The target is a YCII-related domain-containing protein from Gordonia.

Target sequence: MTTRISVGQHEALMLLASEQPDPAIQEQMALVTTYEGPATMARLDVPSSGRVRQKDGPCPSAIAVVDGSGELVGELILWIANGRIETVEQTWYSAESPKALPSRESVATYGDLGFCSR

Starting minibinder sequence: MKRRRQELLFEFFEYQFEIYTLLFKRRSADDDEREEIDEEVRELLREILKLLEEVGDEGAEEKVDDVLEGFFDGDYEKISEVFNKMAKVFEESN

Predicted starting complex, target first:
């Protein structure tokens, strides 16, 4: 049911949050310690009652999930609902869905990978 | 070769992201806005089709049709499942 977020996983989530223009997103993510549901649609347990300014729906920036050789293999998308961070979605393309959120060493910004954002 | 497939996967993720944005927006859209959203989604799926066809995916049209069906049904889980199958097409070893 509730899954604890490791230090390395939290660092990956903080990278995702820091990529967003609204600083309230990073502030809320800093308070997250657990999530519910699968690692592919991790519903964050956000204790703060504060509200973000980001419109409900997906946040404007995503970050890459990378494999051991640093190649792009997935993506993390942060979702806003009711004025708060709600869900981290992890995409993948292997036969088995990921069982865990990626740790910091398994994520990167698209700029760091040499991709131009649109 | 590896770089080209990585670039295609990155472009695919950008289109996927835009389609997810439209899916959420569509849930509260009026009829006129919905029509604009549906037209935009078809355009994005045509771009995805080009990416899948570039790498030789023989099932490209079926996957695109499946996403479109899920989109009109508001079925996020179906769309996500098909998108993951699409992403696999860009895997180096396929």
């Amino acid at each position: 049911m509730t899954t604890r977020i490791s230090v390395g996983q939290h660092e990956a989530l903080m990278l995702l949050a820091s990529e967003q223009p609204d600083p309230a997103i990073q502030e809320q993510m800093a308070l997250v310690t657990t999530y519910e549901g699968p690692a592919t649609m991790a519903r964050l347990d956000v204790p703060s009652s504060g509200r973000v300014r980001q419109k409900d729906g997906p946040c404007p920036s995503a970050i890459a999930v990378v494999d051991g050789s640093g190649e792009l293999v997935g993506e993390l998308i942060l979702w806003i609902a009711n004025g708060r961070i709600e869900t981290v979605e992890q995409t993948w393309y292997s036969a088995e869905s990921p069982k865990a959120l990626p740790s910091r060493e398994s994520v990167a910004t698209y700029g760091d990978l040499g991709f131009c954002s649109r | 070769m590896k770089r080209r497939r990585q670039e295609l996967l990155f472009e695919f993720f950008e289109y996927q992201f835009e389609i997810y944005t439209l899916l959420f927006k569509r849930r509260s859209a009026d009829d006129d806005e919905r029509e604009e959203i549906d037209e935009e989604v078809r355009e994005l799926l045509r771009e995805i089709l080009k990416l899948l066809e570039e790498v030789g995916d023989e099932g490209a049209e079926e996957k695109v049709d499946d996403v479109l069906e899920g989109f009109f049904d508001g079925d996020y889980e179906k769309i996500s499942e098909v998108f993951n199958k699409m992403a696999k097409v860009f895997e180096e070893s396929n």

All structures and binding effects described here are computed, and none has been measured.

The double mutant F24Y/N84W is likely a wash. The starting design has no reliable modelled pose. In the mutant, Tyr24 in helix 1 lies against target Asp56, Gly57, Pro58 and Trp79, and Trp84 in helix 4 meets target Trp92. These contacts bring no clear predicted gain, so the starting design remains the reference.

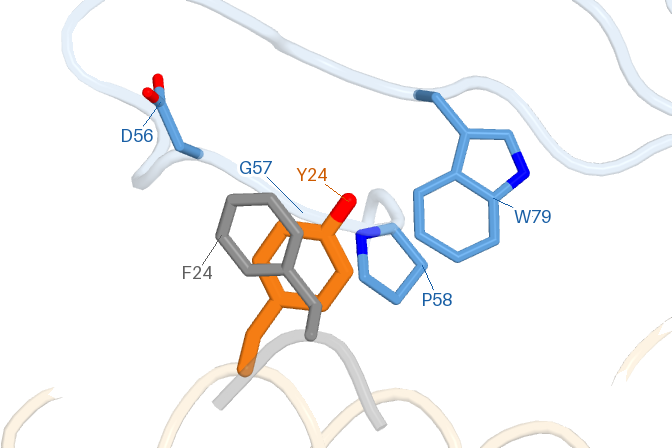
F24Y near target Asp56, Gly57, Pro58 and Trp79, with the old side chain in gray, the new in orange and the target in blue. Throughout, dashed lines are the polar contacts of just the one model drawn; some don't hold up in repeat predictions, and the text doesn't count them.

Under N84R/K88R, the interface is predicted to become much stronger. Where the reference has no settled pose, helix 4 now rests Arg84 on target Trp92 and Tyr93, while Arg88 contacts Tyr93 and hydrogen-bonds to its backbone. Arginine's flat guanidinium group suits both aromatic rings and backbone carbonyls, although neither change can be credited alone. This mutant becomes the reference.

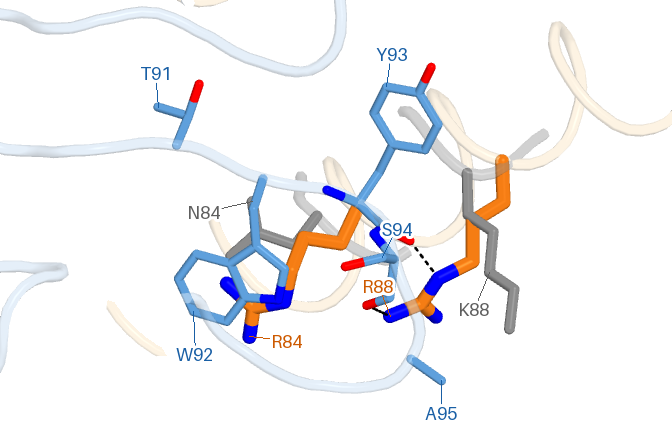
N84R and K88R beside target Trp92, Tyr93 and Ser94.

For S80R, predicted binding is weaker than in the reference. Ser80 in helix 4 has no persistent target contact, whereas arginine reaches target Met41, the Thr40 backbone and Glu89, with which it forms a salt bridge. Binder Phe17 and Thr21, however, lose target Ile77 and Pro58, respectively, suggesting that the longer side chain displaces helix 1. The change is dropped.

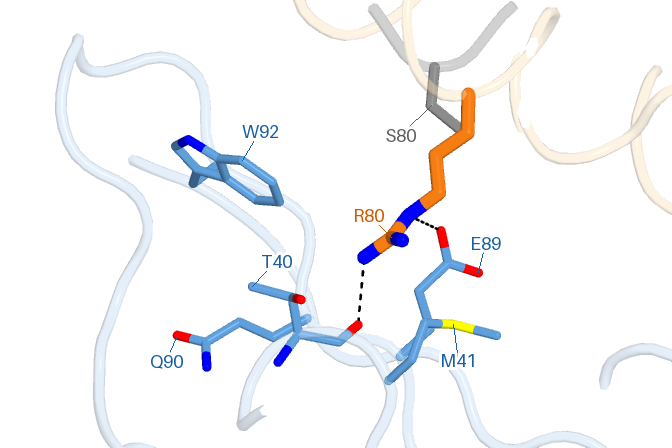
S80R near target Thr40, Met41 and Glu89.

R3H is likely a setback. Arg3, early in helix 1, hydrogen-bonds to the backbone of target Leu113 and Gly114 and lies against Phe115. Histidine keeps none of these contacts, probably because it is too short to reach the loop. Arg3 is retained.

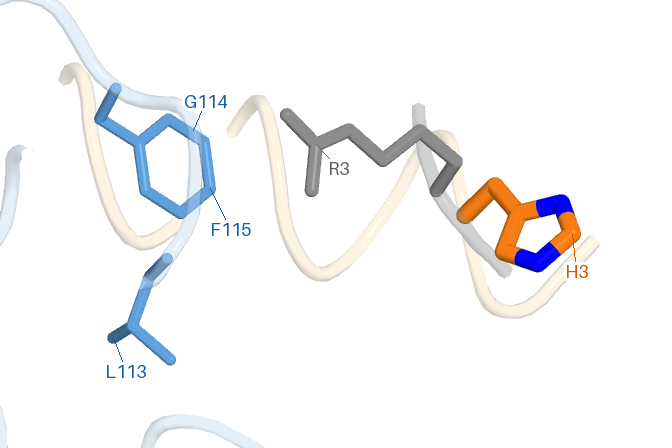
R3H beside target Leu113, Gly114 and Phe115.

With E14G, the modelled interface becomes stronger. Glu14 in helix 1 makes a salt bridge with target Arg118 and a hydrogen bond to its backbone, while glycine only grazes that residue. The contacts do not explain the gain, particularly as glycine usually destabilizes helices. The mutant is the new reference.

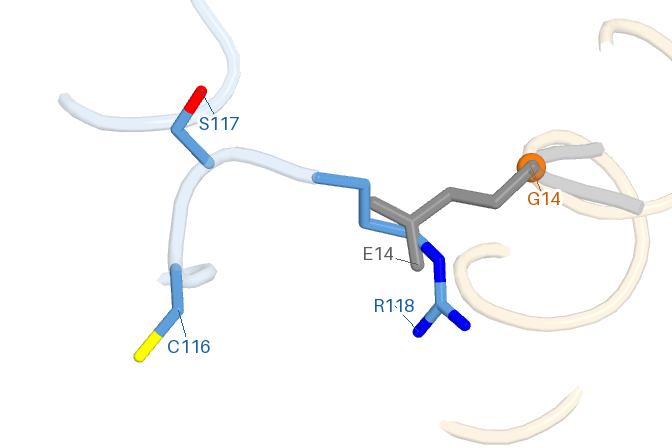
E14G near target Cys116, Ser117 and Arg118.

Predicted binding of F10V/I79V falls far below the reference. Phe10 in helix 1 sits against target Tyr110, Phe115, Cys116 and Arg118, and the smaller valine reaches only Tyr110 and Phe115. Binder position 79, in helix 4, stays off the target with either residue. Loss of the ring is the more plausible cause, but the changes are not tested separately. Neither is kept.

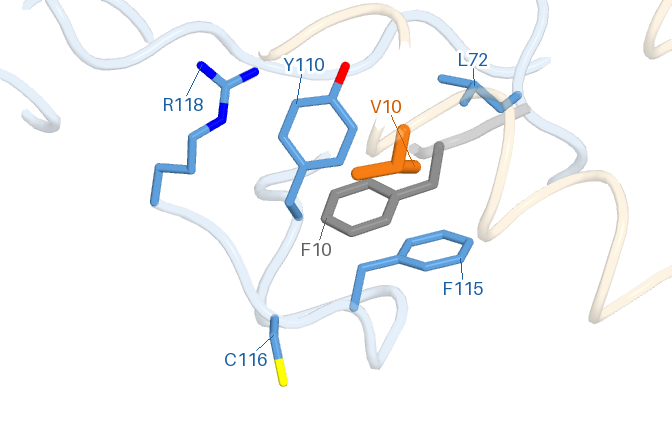
F10V among target Tyr110, Phe115, Cys116 and Arg118.

S80R, now on the reference carrying Gly14, is likely a large setback. Arginine again engages target Thr40, Met41 and Glu89. Binder Thr21 again loses target Pro58, and binder Tyr76 also loses target Glu89. The added salt bridge appears to come at the expense of existing packing, and Ser80 stays.

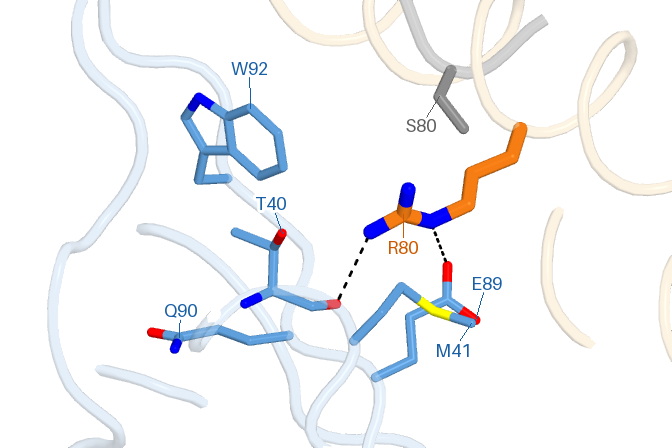
S80R beside target Thr40, Met41 and Glu89.

Under T21S, the interface is expected to become much stronger. Both threonine and serine at this helix 1 position touch target Pro58, so the contacts alone do not account for the effect. Removing a methyl group may let the helix sit more comfortably against the proline. This mutant replaces the reference.

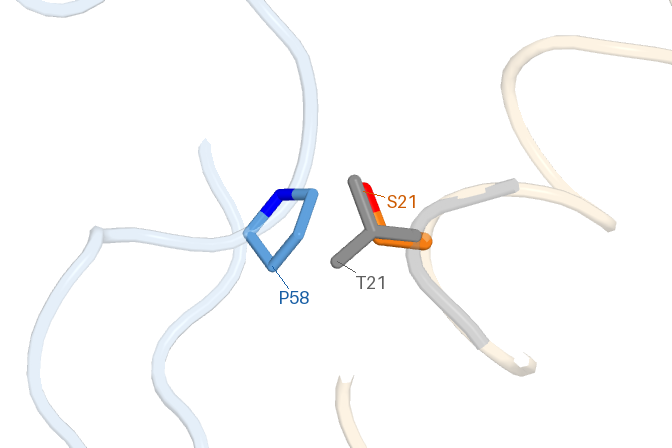
T21S next to target Pro58.

For E91L, computed binding is greatly weakened relative to the reference. Glutamate and leucine in this binder loop both contact target Tyr93, but in the mutant binder Leu9 loses that tyrosine, and binder Tyr20 and Tyr76 lose target Glu89. The branched side chain may compete with Leu9 and shift the binder. Glu91 is retained.

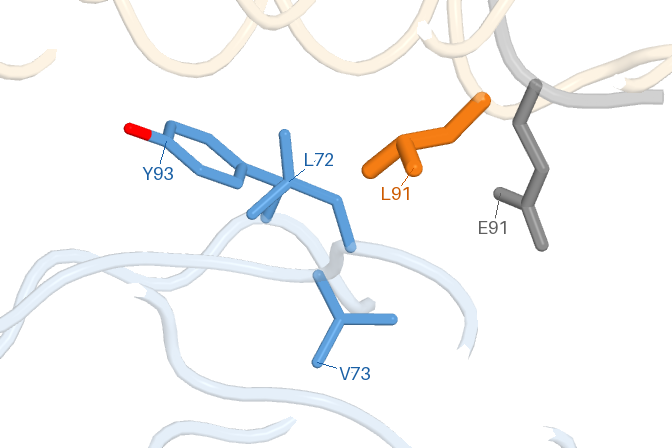
E91L near target Leu72, Val73 and Tyr93.

Q6E is likely a major setback. Gln6 in helix 1 rests against target Glu71 and Leu72 and hydrogen-bonds to the Leu72 backbone, whereas the mutant has no dependable pose. Glutamate lacks the amide hydrogen-bond donor and would put a negative charge near target Glu71, either of which could contribute. The reference is unchanged.

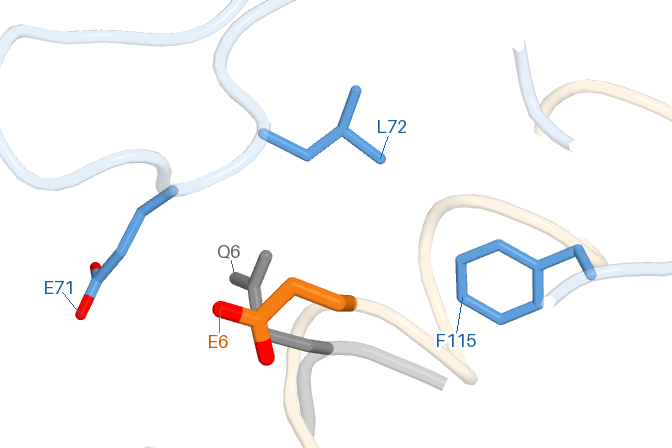
Q6E beside target Glu71, Leu72 and Phe115.

With L9T, the predicted interface becomes much weaker. Leu9 in helix 1 lies between target Leu72 and Tyr93, and with threonine the binder can no longer be placed reliably. A shorter, polar side chain, also less favorable in a helix, probably leaves this hydrophobic patch poorly covered. Leu9 stays.

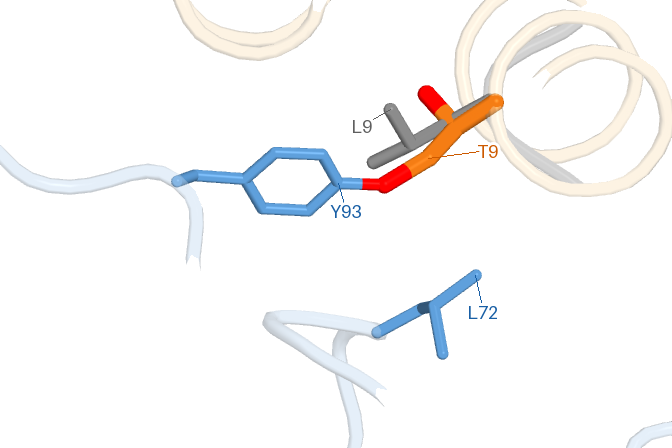
L9T near target Leu72 and Tyr93.

For E47G/V67I, predicted binding is about the same as in the reference. Binder positions 47 and 67, in helices 2 and 3, make no lasting target contact before or after, which is consistent with the neutral result. Neither change is carried forward.

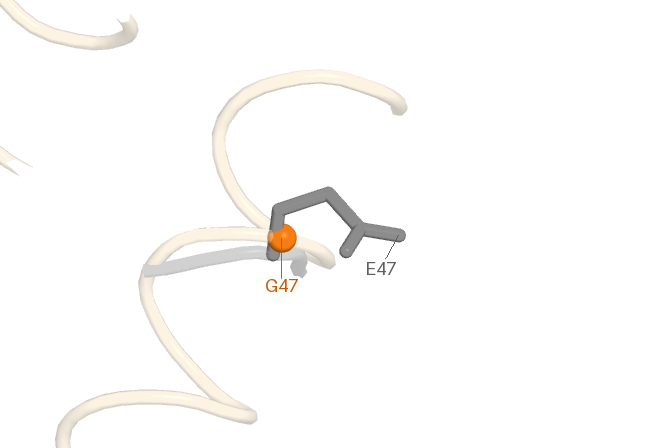
E47G, with no target residue close enough to be drawn.

Y76M is likely a substantial setback. Tyr76 in helix 4 contacts target Met41 and hydrogen-bonds to Glu89. Methionine, with neither ring nor hydroxyl, gives up both partners and only brushes target Trp79. New contacts from binder Phe17 and Tyr20 apparently do not compensate, and Tyr76 is kept.

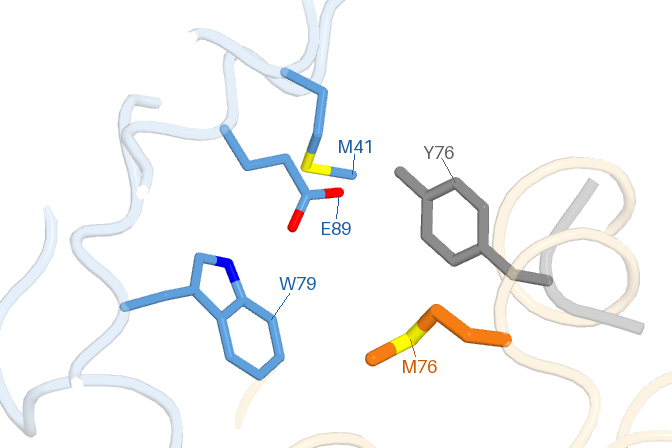
Y76M near target Met41, Trp79 and Glu89.

Under F24W, the interface is predicted to become much weaker. Tryptophan meets the same target residues as phenylalanine: Asp56, Gly57 and Trp79. Along helix 1, however, binder Phe13 loses target Leu72 and binder Tyr20 loses target Glu89, suggesting that the larger ring system pushes the helix out of place. Phe24 remains.

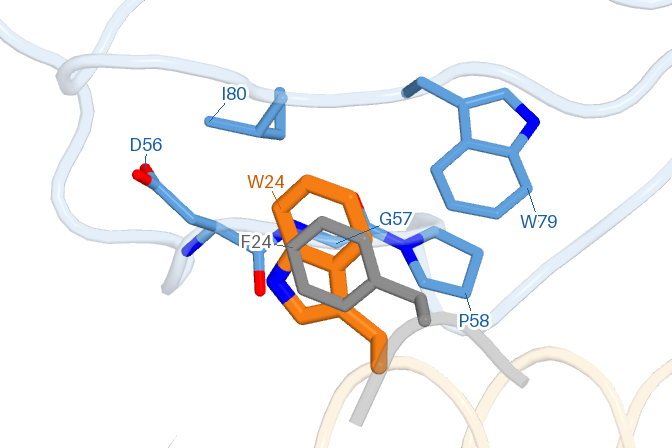
F24W against target Asp56, Gly57, Pro58 and Trp79.

For Q6L, computed binding drops far below the reference. As with glutamate, no reliable pose remains in place of the glutamine's contacts with target Glu71 and Leu72. Leucine is uncharged, so repulsion cannot explain both results, and the missing amide hydrogen bond to the Leu72 backbone is the likelier shared cause. Gln6 is retained.

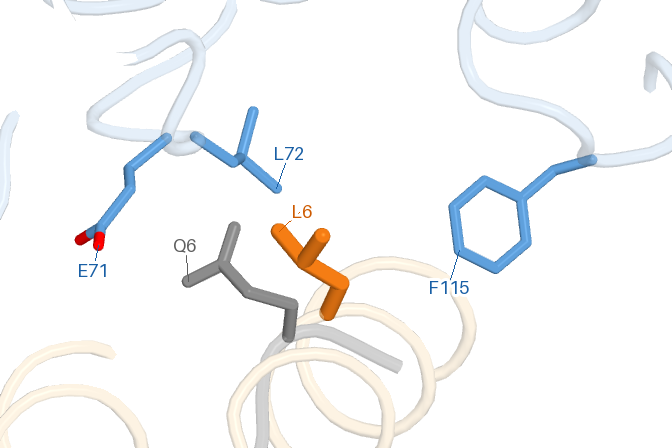
Q6L beside target Glu71, Leu72 and Phe115.

F17M is likely a setback. Phe17 in helix 1 covers target Pro58, Pro60 and Ile77, while methionine keeps Pro60 and Ile77 but loses Pro58. Aromatic rings stack well on proline, and a narrow, flexible side chain probably covers this surface less fully. The change is not kept.

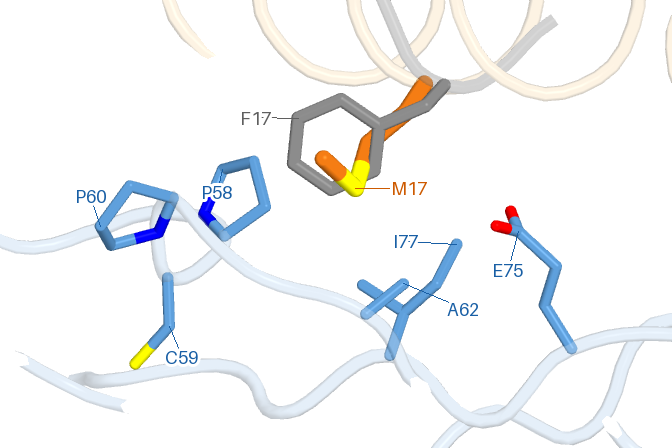
F17M among target Pro58, Pro60 and Ile77.

The best design carries E14G, T21S, N84R and K88R. It has a confidently modelled interface and is predicted to bind far better than the starting design.

Final sequence: MKRRRQELLFEFFGYQFEIYSLLFKRRSADDDEREEIDEEVRELLREILKLLEEVGDEGAEEKVDDVLEGFFDGDYEKISEVFRKMARVFEESN

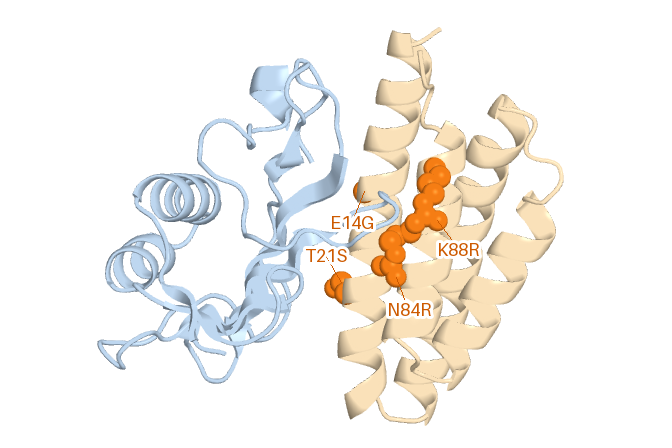
The final complex, with the target in pale blue, the binder in pale orange and side chains that differ from the start as orange spheres.

The predictions favor a binder that presents a largely aromatic face of helix 1, with Phe10 against target Tyr110 and Phe115, Phe17 over target Pro58 and Pro60, and Phe24 beside target Trp79. Binder Leu9 and Phe13 cover target Leu72 and Tyr93. The start of the helix calls for hydrogen-bond donors that reach the target backbone, as Arg3 and Gln6 do, while small residues are preferred at binder positions 14 and 21. In helix 4, the predictions favor Tyr76 against target Met41 and Glu89, and the pair Arg84 and Arg88 around target Trp92 and Tyr93, with Glu91 in the following binder loop.

The changes to avoid are those that remove the donors at binder positions 3 and 6, trim the side chains at 9, 17 and 76 (and probably 10), or introduce tryptophan at 24, arginine at 80 or leucine at 91. An extra salt bridge does not in itself improve predicted binding, and preserving the existing packing appears to matter more.